# Mutating a minibinder against a pyrophosphokinase

The target is 2-amino-4-hydroxy-6-hydroxymethyldihydropteridine pyrophosphokinase from a Rhodospirillaceae bacterium.

Target sequence: MVKVYIGIGSNLGDRVDNLHRALAAIDAFMTLEELSGVYETEPKYVLDQPAFLNMAVAGNCEMKPEELLASLKEAEVKIGRVPAAERYGPRAIDLDILFFGDQVVDQPDLQVPHPLIAEREFVLKPLADIAPQFRHPLAGRTIAEMLMALEVEGEAKAISVDV

Starting binder: QSPRERLSPEQPETALALGKINARMLAKRLRDMRAAGQTVDVEGAEAEIRRELTASGLYSQDDIEQVVAAFRAVIARQ

The two are predicted to dock like this:
């Protein structure tokens, strides 16, 4: 078993319900034991989109990273169904592998740890709720240290919400 | 704005999953506190889970037993 961290985001539809459905879907193939708070962030570069709700979760996984990715993609489709005839419809949910223990995977369609974690407050704030002392296997810094670096730069805009 | 009482998810399977996840989170916290030398009331925590889920009216007795089982599994883990 490997401890895995998953990022969950939603900016369409009933965002809270989408998060709840994501938790239930993930718990079917990982044993979830840690949930962060939920954070609301404004969308970047697109002013007409609703704000995102983001959270992070952790649990134990017996699957390989590639198998976990496939399960997460299947869950995204189930939760974010729009009429398929409408081409690239928006997605109600995004599910990302943030960390897979201390493993490093670098494939065209699978990058673990998730790229840009150190630059994304909407990832770091939820992660800090559940794993502030977890050390990024490539950067060598803890989640708390990476979050502090962003806050010193004045980039922090995620706001905790009570759901 | 003040926090409001949370509503249960509308889907029964989602409610059960969230109940199990929350129970595991509590169990992990209690286990970690006990490992750190603190005295913890595991039986009291289990009883509170049962009271809260029963009082909500949203969980069958079978659901409650599944949630308690999830709690116990984490408590028993090395």
């Amino acid at each position: 078993m490997v401890k895995v961290y998953i990022g969950i985001g939603s900016n369409l539809g009933d965002r809270v319900d989408n998060l709840h459905r994501a938790l239930a879907a993930i718990d079917a193939f990982m044993t979830l034991e840690e949930l962060s708070g939920v954070y609301e962030t404004e969308p970047k570069y697109v002013l007409d989109q609703p704000a995102f709700l983001n959270m992070a979760v952790a649990g134990n996984c017996e699957m390989k990273p590639e198998e976990l990715l496939a399960s997460l993609k299947e869950a995204e489709v189930k939760i974010g169904r729009v009429p398929a005839a409408e081409r690239y419809g928006p997605r109600a949910i995004d599910l990302d592998i943030l960390f897979f223990g201390d493993q490093v995977v670098d494939q065209p369609d699978l990058q673990v740890p998730h790229p840009l974690i150190a630059e994304r407050e909407f990832v770091l704030k939820p992660l800090a709720d559940i794993a502030p002392q977890f050390r990024h296997p490539l950067a060598g810094r803890t989640i708390a240290e990476m979050l502090m670096a962003l806050e010193v730069e004045g980039e922090a805009k995620a706001i905790s919400v009570d759901v | 704005q003040s926090p409001r009482e949370r509503l249960s998810p509308e889907q029964p399977e989602t409610a059960l999953a969230l109940g199990k996840i929350n129970a595991r989170m509590l169990a992990k916290r209690l286990r970690d506190m006990r490992a750190a030398g603190q005295t913890v009331d595991v039986e009291g925590a289990e009883a509170e889970i049962r009271r809260e889920l029963t009082a909500s009216g949203l969980y069958s007795q079978d659901d409650i037993e599944q949630v308690v089982a999830a709690f116990r599994a984490v408590i028993a883990r090395q």

All structures and binding effects described here come from computation, not measurement.

## Variant 1: I21W/N22W

What I21W/N22W does, in the prediction, is reduce binding. In the binder's first helix, I21 packs against target L23, D27, L32 and L35, while N22 only grazes L35. With two tryptophans, the binder has no reliable placement. Their bulky rings may crowd a site that fits isoleucine, though neither is tested alone. The starting design remains the running best.

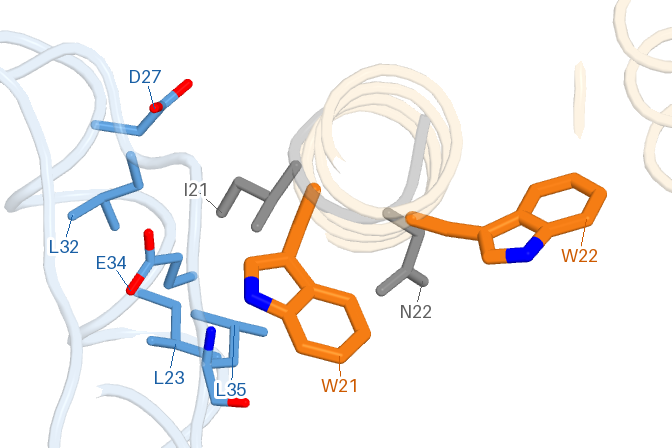
I21W/N22W laid onto the earlier pose beside target L23, D27, L32, E34 and L35, with old side chains gray, new ones orange and target residues blue. These views use one predicted model apiece and draw its polar contacts as dashes; the text follows the consensus of the predictions, so the two can differ.

## Variant 2: P3H/K20H

If the binder acquires P3H/K20H, the complex is expected to be less stable. Binder P3, in a loop, has no persistent target contact, and K20, in the first helix, brushes target D27. The variant yields no trustworthy pose. Histidine, mostly uncharged, could weaken attraction to D27, but such marginal contacts explain little. Neither mutation is kept.

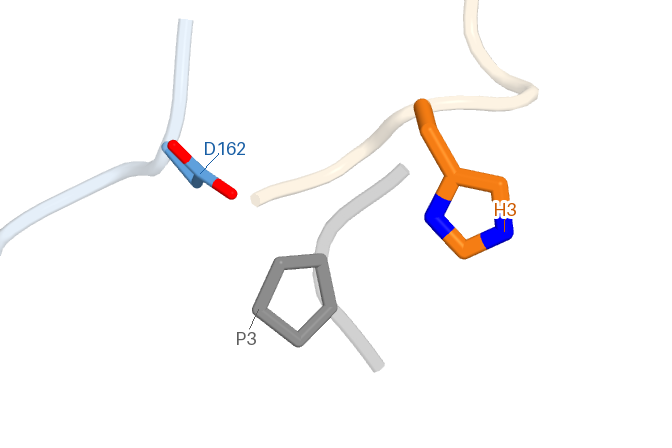
P3H laid onto the earlier pose, near target D162.

## Variant 3: P12R/G19A

For this binder, P12R/G19A greatly helps predicted binding. Both positions lie in the first helix, and neither holds a target contact before or after, so contacts do not explain the gain. Proline and glycine both tend to destabilize helices, whereas arginine and alanine favor them. A plausible inference is that the pair steadies the helix carrying most of the interface. This becomes the running best.

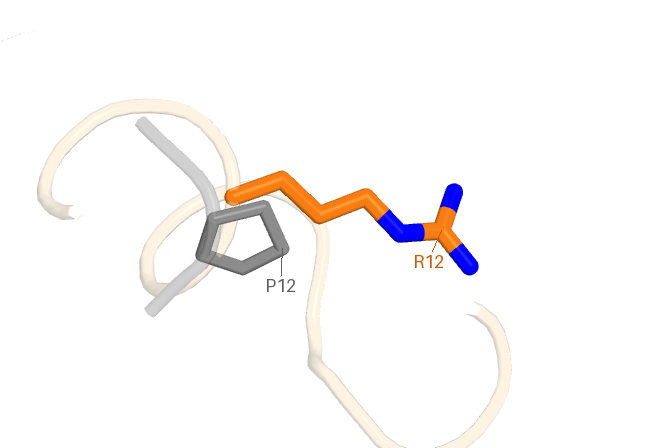
P12R, with no target residue close enough to draw.

## Variant 4: N22Q/T39S

Following N22Q/T39S, modelled binding is enhanced. Binder position 22, in the first helix, and position 39, in a loop, lack stable target contacts in both designs. Glutamine suits a helix better than asparagine, which may contribute, but the interface offers no direct explanation. Both mutations carry forward.

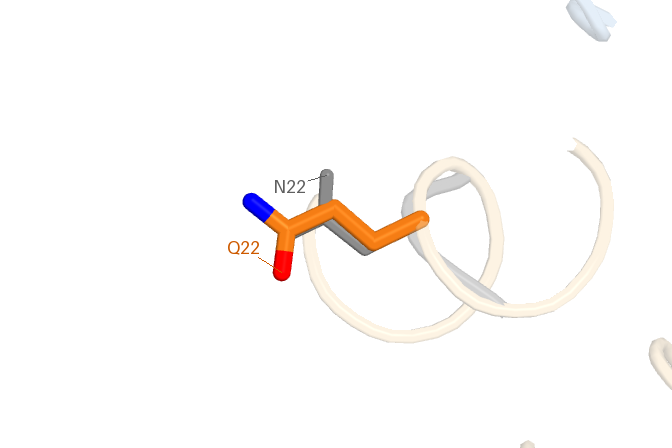
N22Q, with no target residue near enough to show.

## Variant 5: M25K/R77K

M25K/R77K, compared with the running best, produces much looser predicted binding. M25, in the binder's first helix, packs against target E33 and L35, which lysine hardly reaches. At loop position 77, lysine preserves arginine's salt bridge to E33. Binder R24 also loses its hydrogen bond to the backbone of target L32. Lost packing is the likelier cause, since a charged side chain is a poor partner for leucine. The pair is dropped.

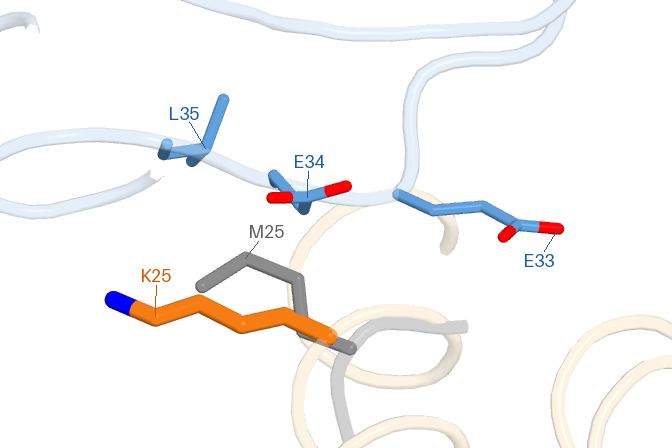
M25K beside target E33, E34 and L35.

## Variant 6: L18F/R77V

The change is L18F/R77V, and the computed verdict is strongly destabilizing for binding. L18, in the binder's first helix, rests on target H20 and L23; the rigid phenylalanine retains only L23. Valine at 77 cannot form the salt bridge with target E33. Binder K28 gains a bridge to target E34, while R24 loses its backbone hydrogen bond. Either mutation could drive the decline, and the running best stands.

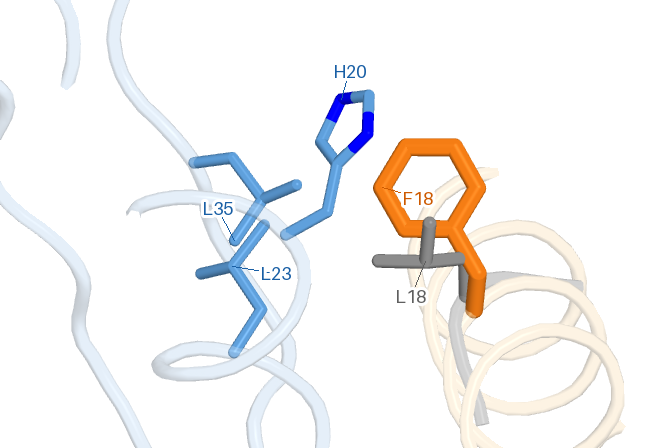
L18F beside target H20, L23 and L35.

## Variant 7: E10D/V74A

What E10D/V74A does, as modelled, is leave binding about as it was. E10, in the binder's first helix, forms a salt bridge with target R21 that the shorter aspartate loses. Position 74, in the third helix, skims target E33 as either valine or alanine. Elsewhere, binder R31 gains a bridge to E33 and R24 loses its backbone hydrogen bond. The lost interactions may be dispensable, or the new bridge may compensate. The running best is unchanged.

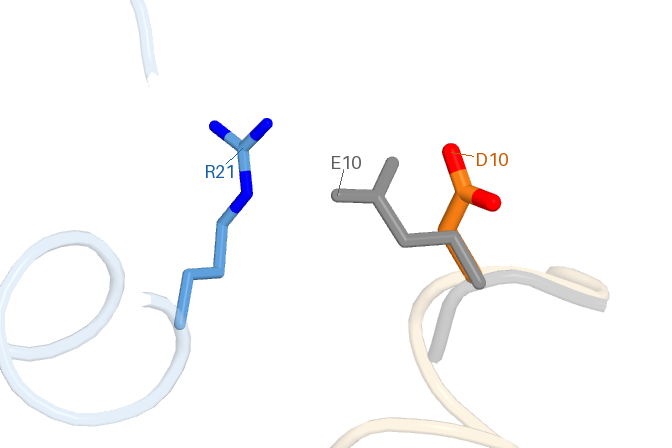
E10D near target R21.

## Variant 8: T14L/R24E

With T14L/R24E, the complex is predicted to be far less stable. Both sites are in the binder's first helix. T14 packs on target H20 and A24. Binder R24 bridges to target D27, packs along T31 and E33, and hydrogen-bonds to the L32 backbone. The variant has no dependable pose. Glutamate would put negative charge against an acidic patch, and leucine may be too large at 14, but the two effects cannot be separated. Both mutations are discarded.

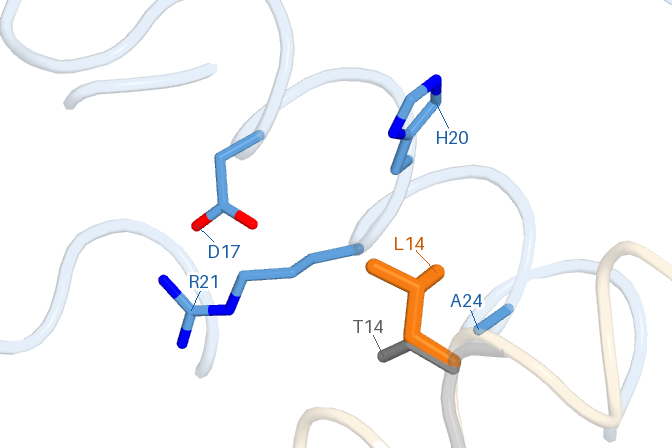
T14L laid onto the earlier pose, near target D17, H20, R21 and A24.

## Variant 9: T14V/D32E

T14V/D32E helps this binder's predicted binding. Valine has threonine's shape, with a methyl replacing the hydroxyl. At binder position 14 it keeps the packing on target H20 and A24 and adds R21. Binder position 32, also in the first helix, has no lasting target contact as either acid. Binder K28 picks up the salt bridge to target E34, although it also comes near the like-charged K3. Better nonpolar packing is a reasonable inference, but glutamate's greater helix preference could also contribute. This is the new running best.

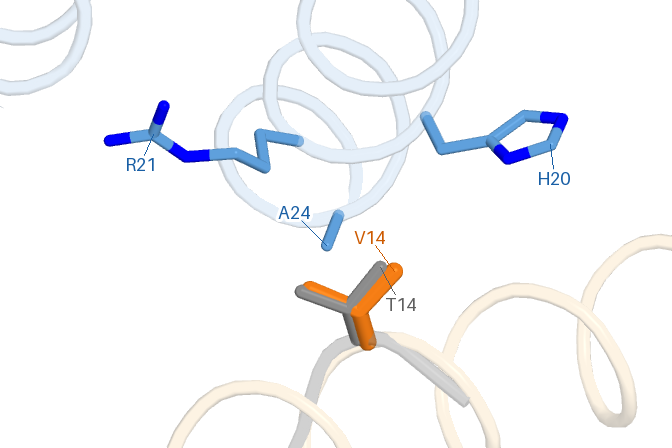
T14V with target H20, R21 and A24.

## Variant 10: Q22N/M25H

After Q22N/M25H, computed binding is sharply reduced. Binder position 22 returns to asparagine and, like the glutamine, only grazes target L35. Histidine at 25 trades methionine's packing on target E33 and L35 for E34. As in variant 5, leaving L35 probably costs something, though undoing N22Q may add to the loss. Neither mutation is retained.

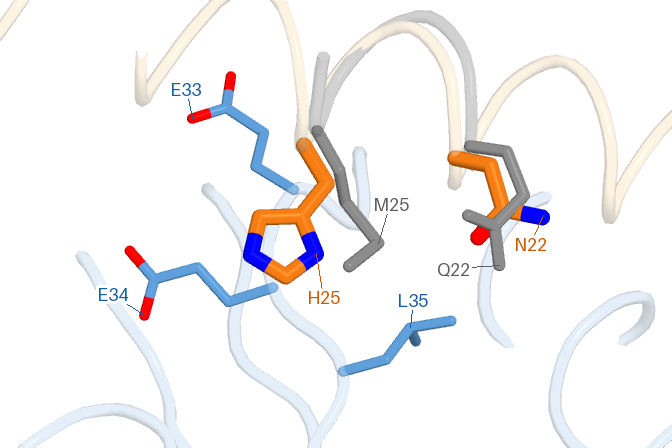
M25H and Q22N near target E33, E34 and L35.

## Variant 11: Q11M/M25R

Set against the running best, Q11M/M25R gives looser predicted binding. In the binder's first helix, Q11 has no regular target contact, and methionine there only brushes target D17 and R21. Arginine at 25 keeps the packing on target L35 but loses E33, and binder K28 loses its bridge to E34. Holding L35 may be why this decline is milder than those with lysine or histidine, although the accompanying mutations differ. The running best stays.

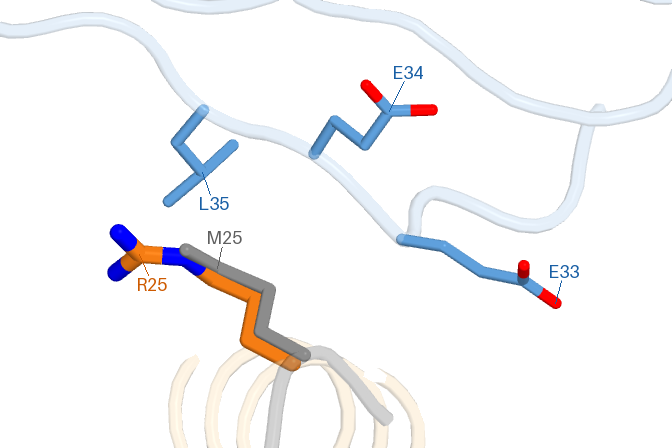
M25R beside target E33, E34 and L35.

## Variant 12: L18T/K28Y

Here the change is L18T/K28Y, and the prediction is heavily destabilizing for binding. Binder L18 covers target H20 and L23, while K28, further along the same helix, packs against E34 and forms a salt bridge with it. No convincing pose emerges for the variant. Threonine offers less nonpolar surface and tyrosine has no positive charge, so both contacts may suffer. The pair is set aside.

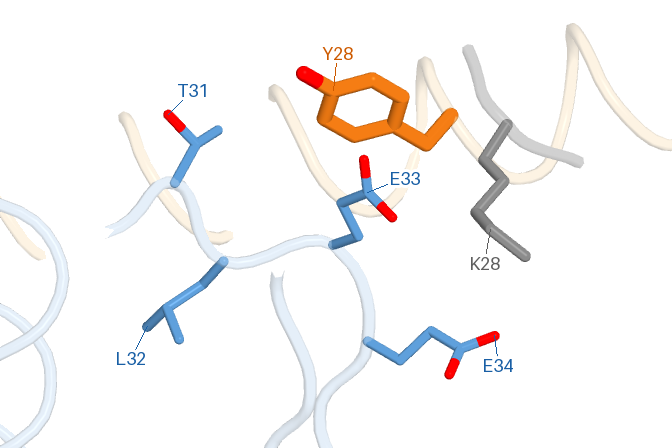
K28Y near target T31, L32, E33 and E34.

## Variant 13: A17F/R24M

What A17F/R24M is predicted to do is cut binding substantially. A17, in the binder's first helix, sits against target A24, an alanine pairing that probably leaves little room for a ring. Methionine at binder position 24 cannot reproduce arginine's salt bridge to target D27 or its hydrogen bond to L32. The variant cannot be placed with confidence, and either mutation could be responsible. Neither carries forward.

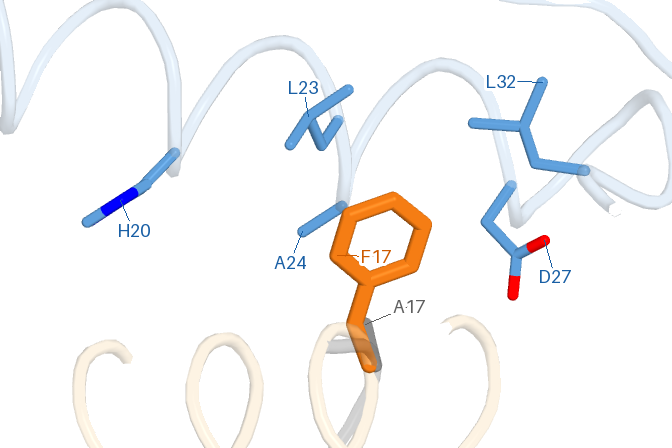
A17F laid onto the earlier pose, near target H20, L23, A24, D27 and L32.

## Variant 14: V14A/R77F

Should the binder acquire V14A/R77F, the modelled complex becomes much less stable. Alanine at 14 keeps target H20 but loses R21 and A24, and phenylalanine at 77 gives up the salt bridge to target E33. Binder E10 also loses its bridge to target R21, and L18 loses its packing on H20 and L23. The spread of these losses suggests that this end of the helix is less well seated. The running best holds.

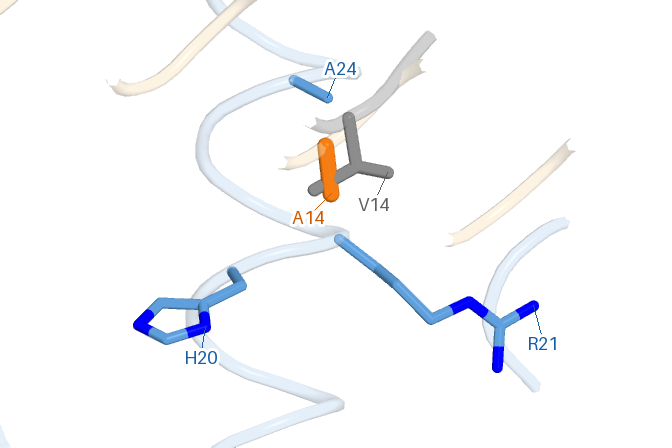
V14A with target H20, R21 and A24.

## Variant 15: L18M/K28E

For this binder, L18M/K28E severely hinders predicted binding. Methionine at 18 preserves leucine's contacts with target H20 and L23. Glutamate at 28 loses lysine's packing and salt bridge with target E34 and lies near the like-charged E33. Charge reversal is the more likely cause, though L18M is not tested separately. Both mutations are dropped.

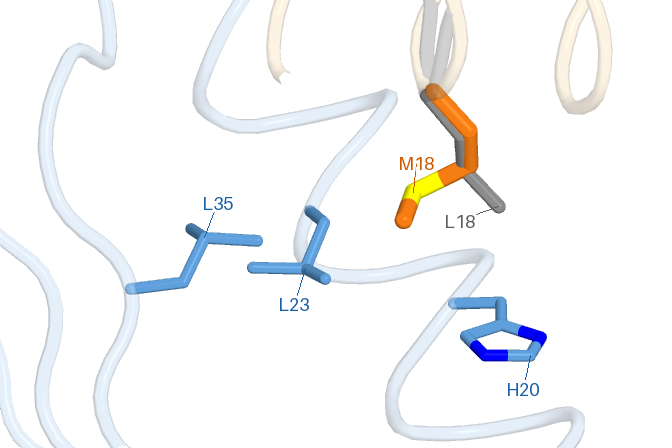
L18M beside target H20, L23 and L35.

## What this target wants

The overall best is variant 9, which carries P12R/T14V/G19A/N22Q/D32E/T39S. It has a confidently modelled interface and is predicted to bind far better than the starting design.

Final binder: QSPRERLSPEQREVALALAKIQARMLAKRLREMRAAGQSVDVEGAEAEIRRELTASGLYSQDDIEQVVAAFRAVIARQ

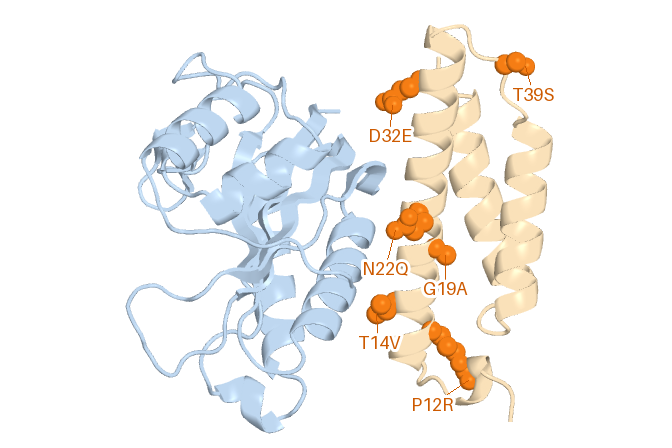
The whole final complex, with the target pale blue, the binder pale orange and side chains that differ from the start as orange spheres.

Because mutations come in pairs, each position's preference is an inference. The predictions favor a binder whose first helix presents well-sized nonpolar side chains: V14 on target H20, R21 and A24; a small A17 on A24; L18 on H20 and L23; I21 on L23, D27, L32 and L35; and M25 on E33 and L35.

They also favor positive charges facing the target's acids, with binder R24 at D27, K28 at E34 and R77 at E33. The bridge from binder E10 to target R21 appears more negotiable. Away from the contacts, helix-friendly residues are favored, especially in place of proline and glycine at binder positions 12 and 19.

The predictions disfavor aromatic rings at binder positions 17, 18 and 21, shrinking the side chain at 14 or 18, polar or charged replacements for M25, and removing or reversing the positive charge at 24, 28 or 77.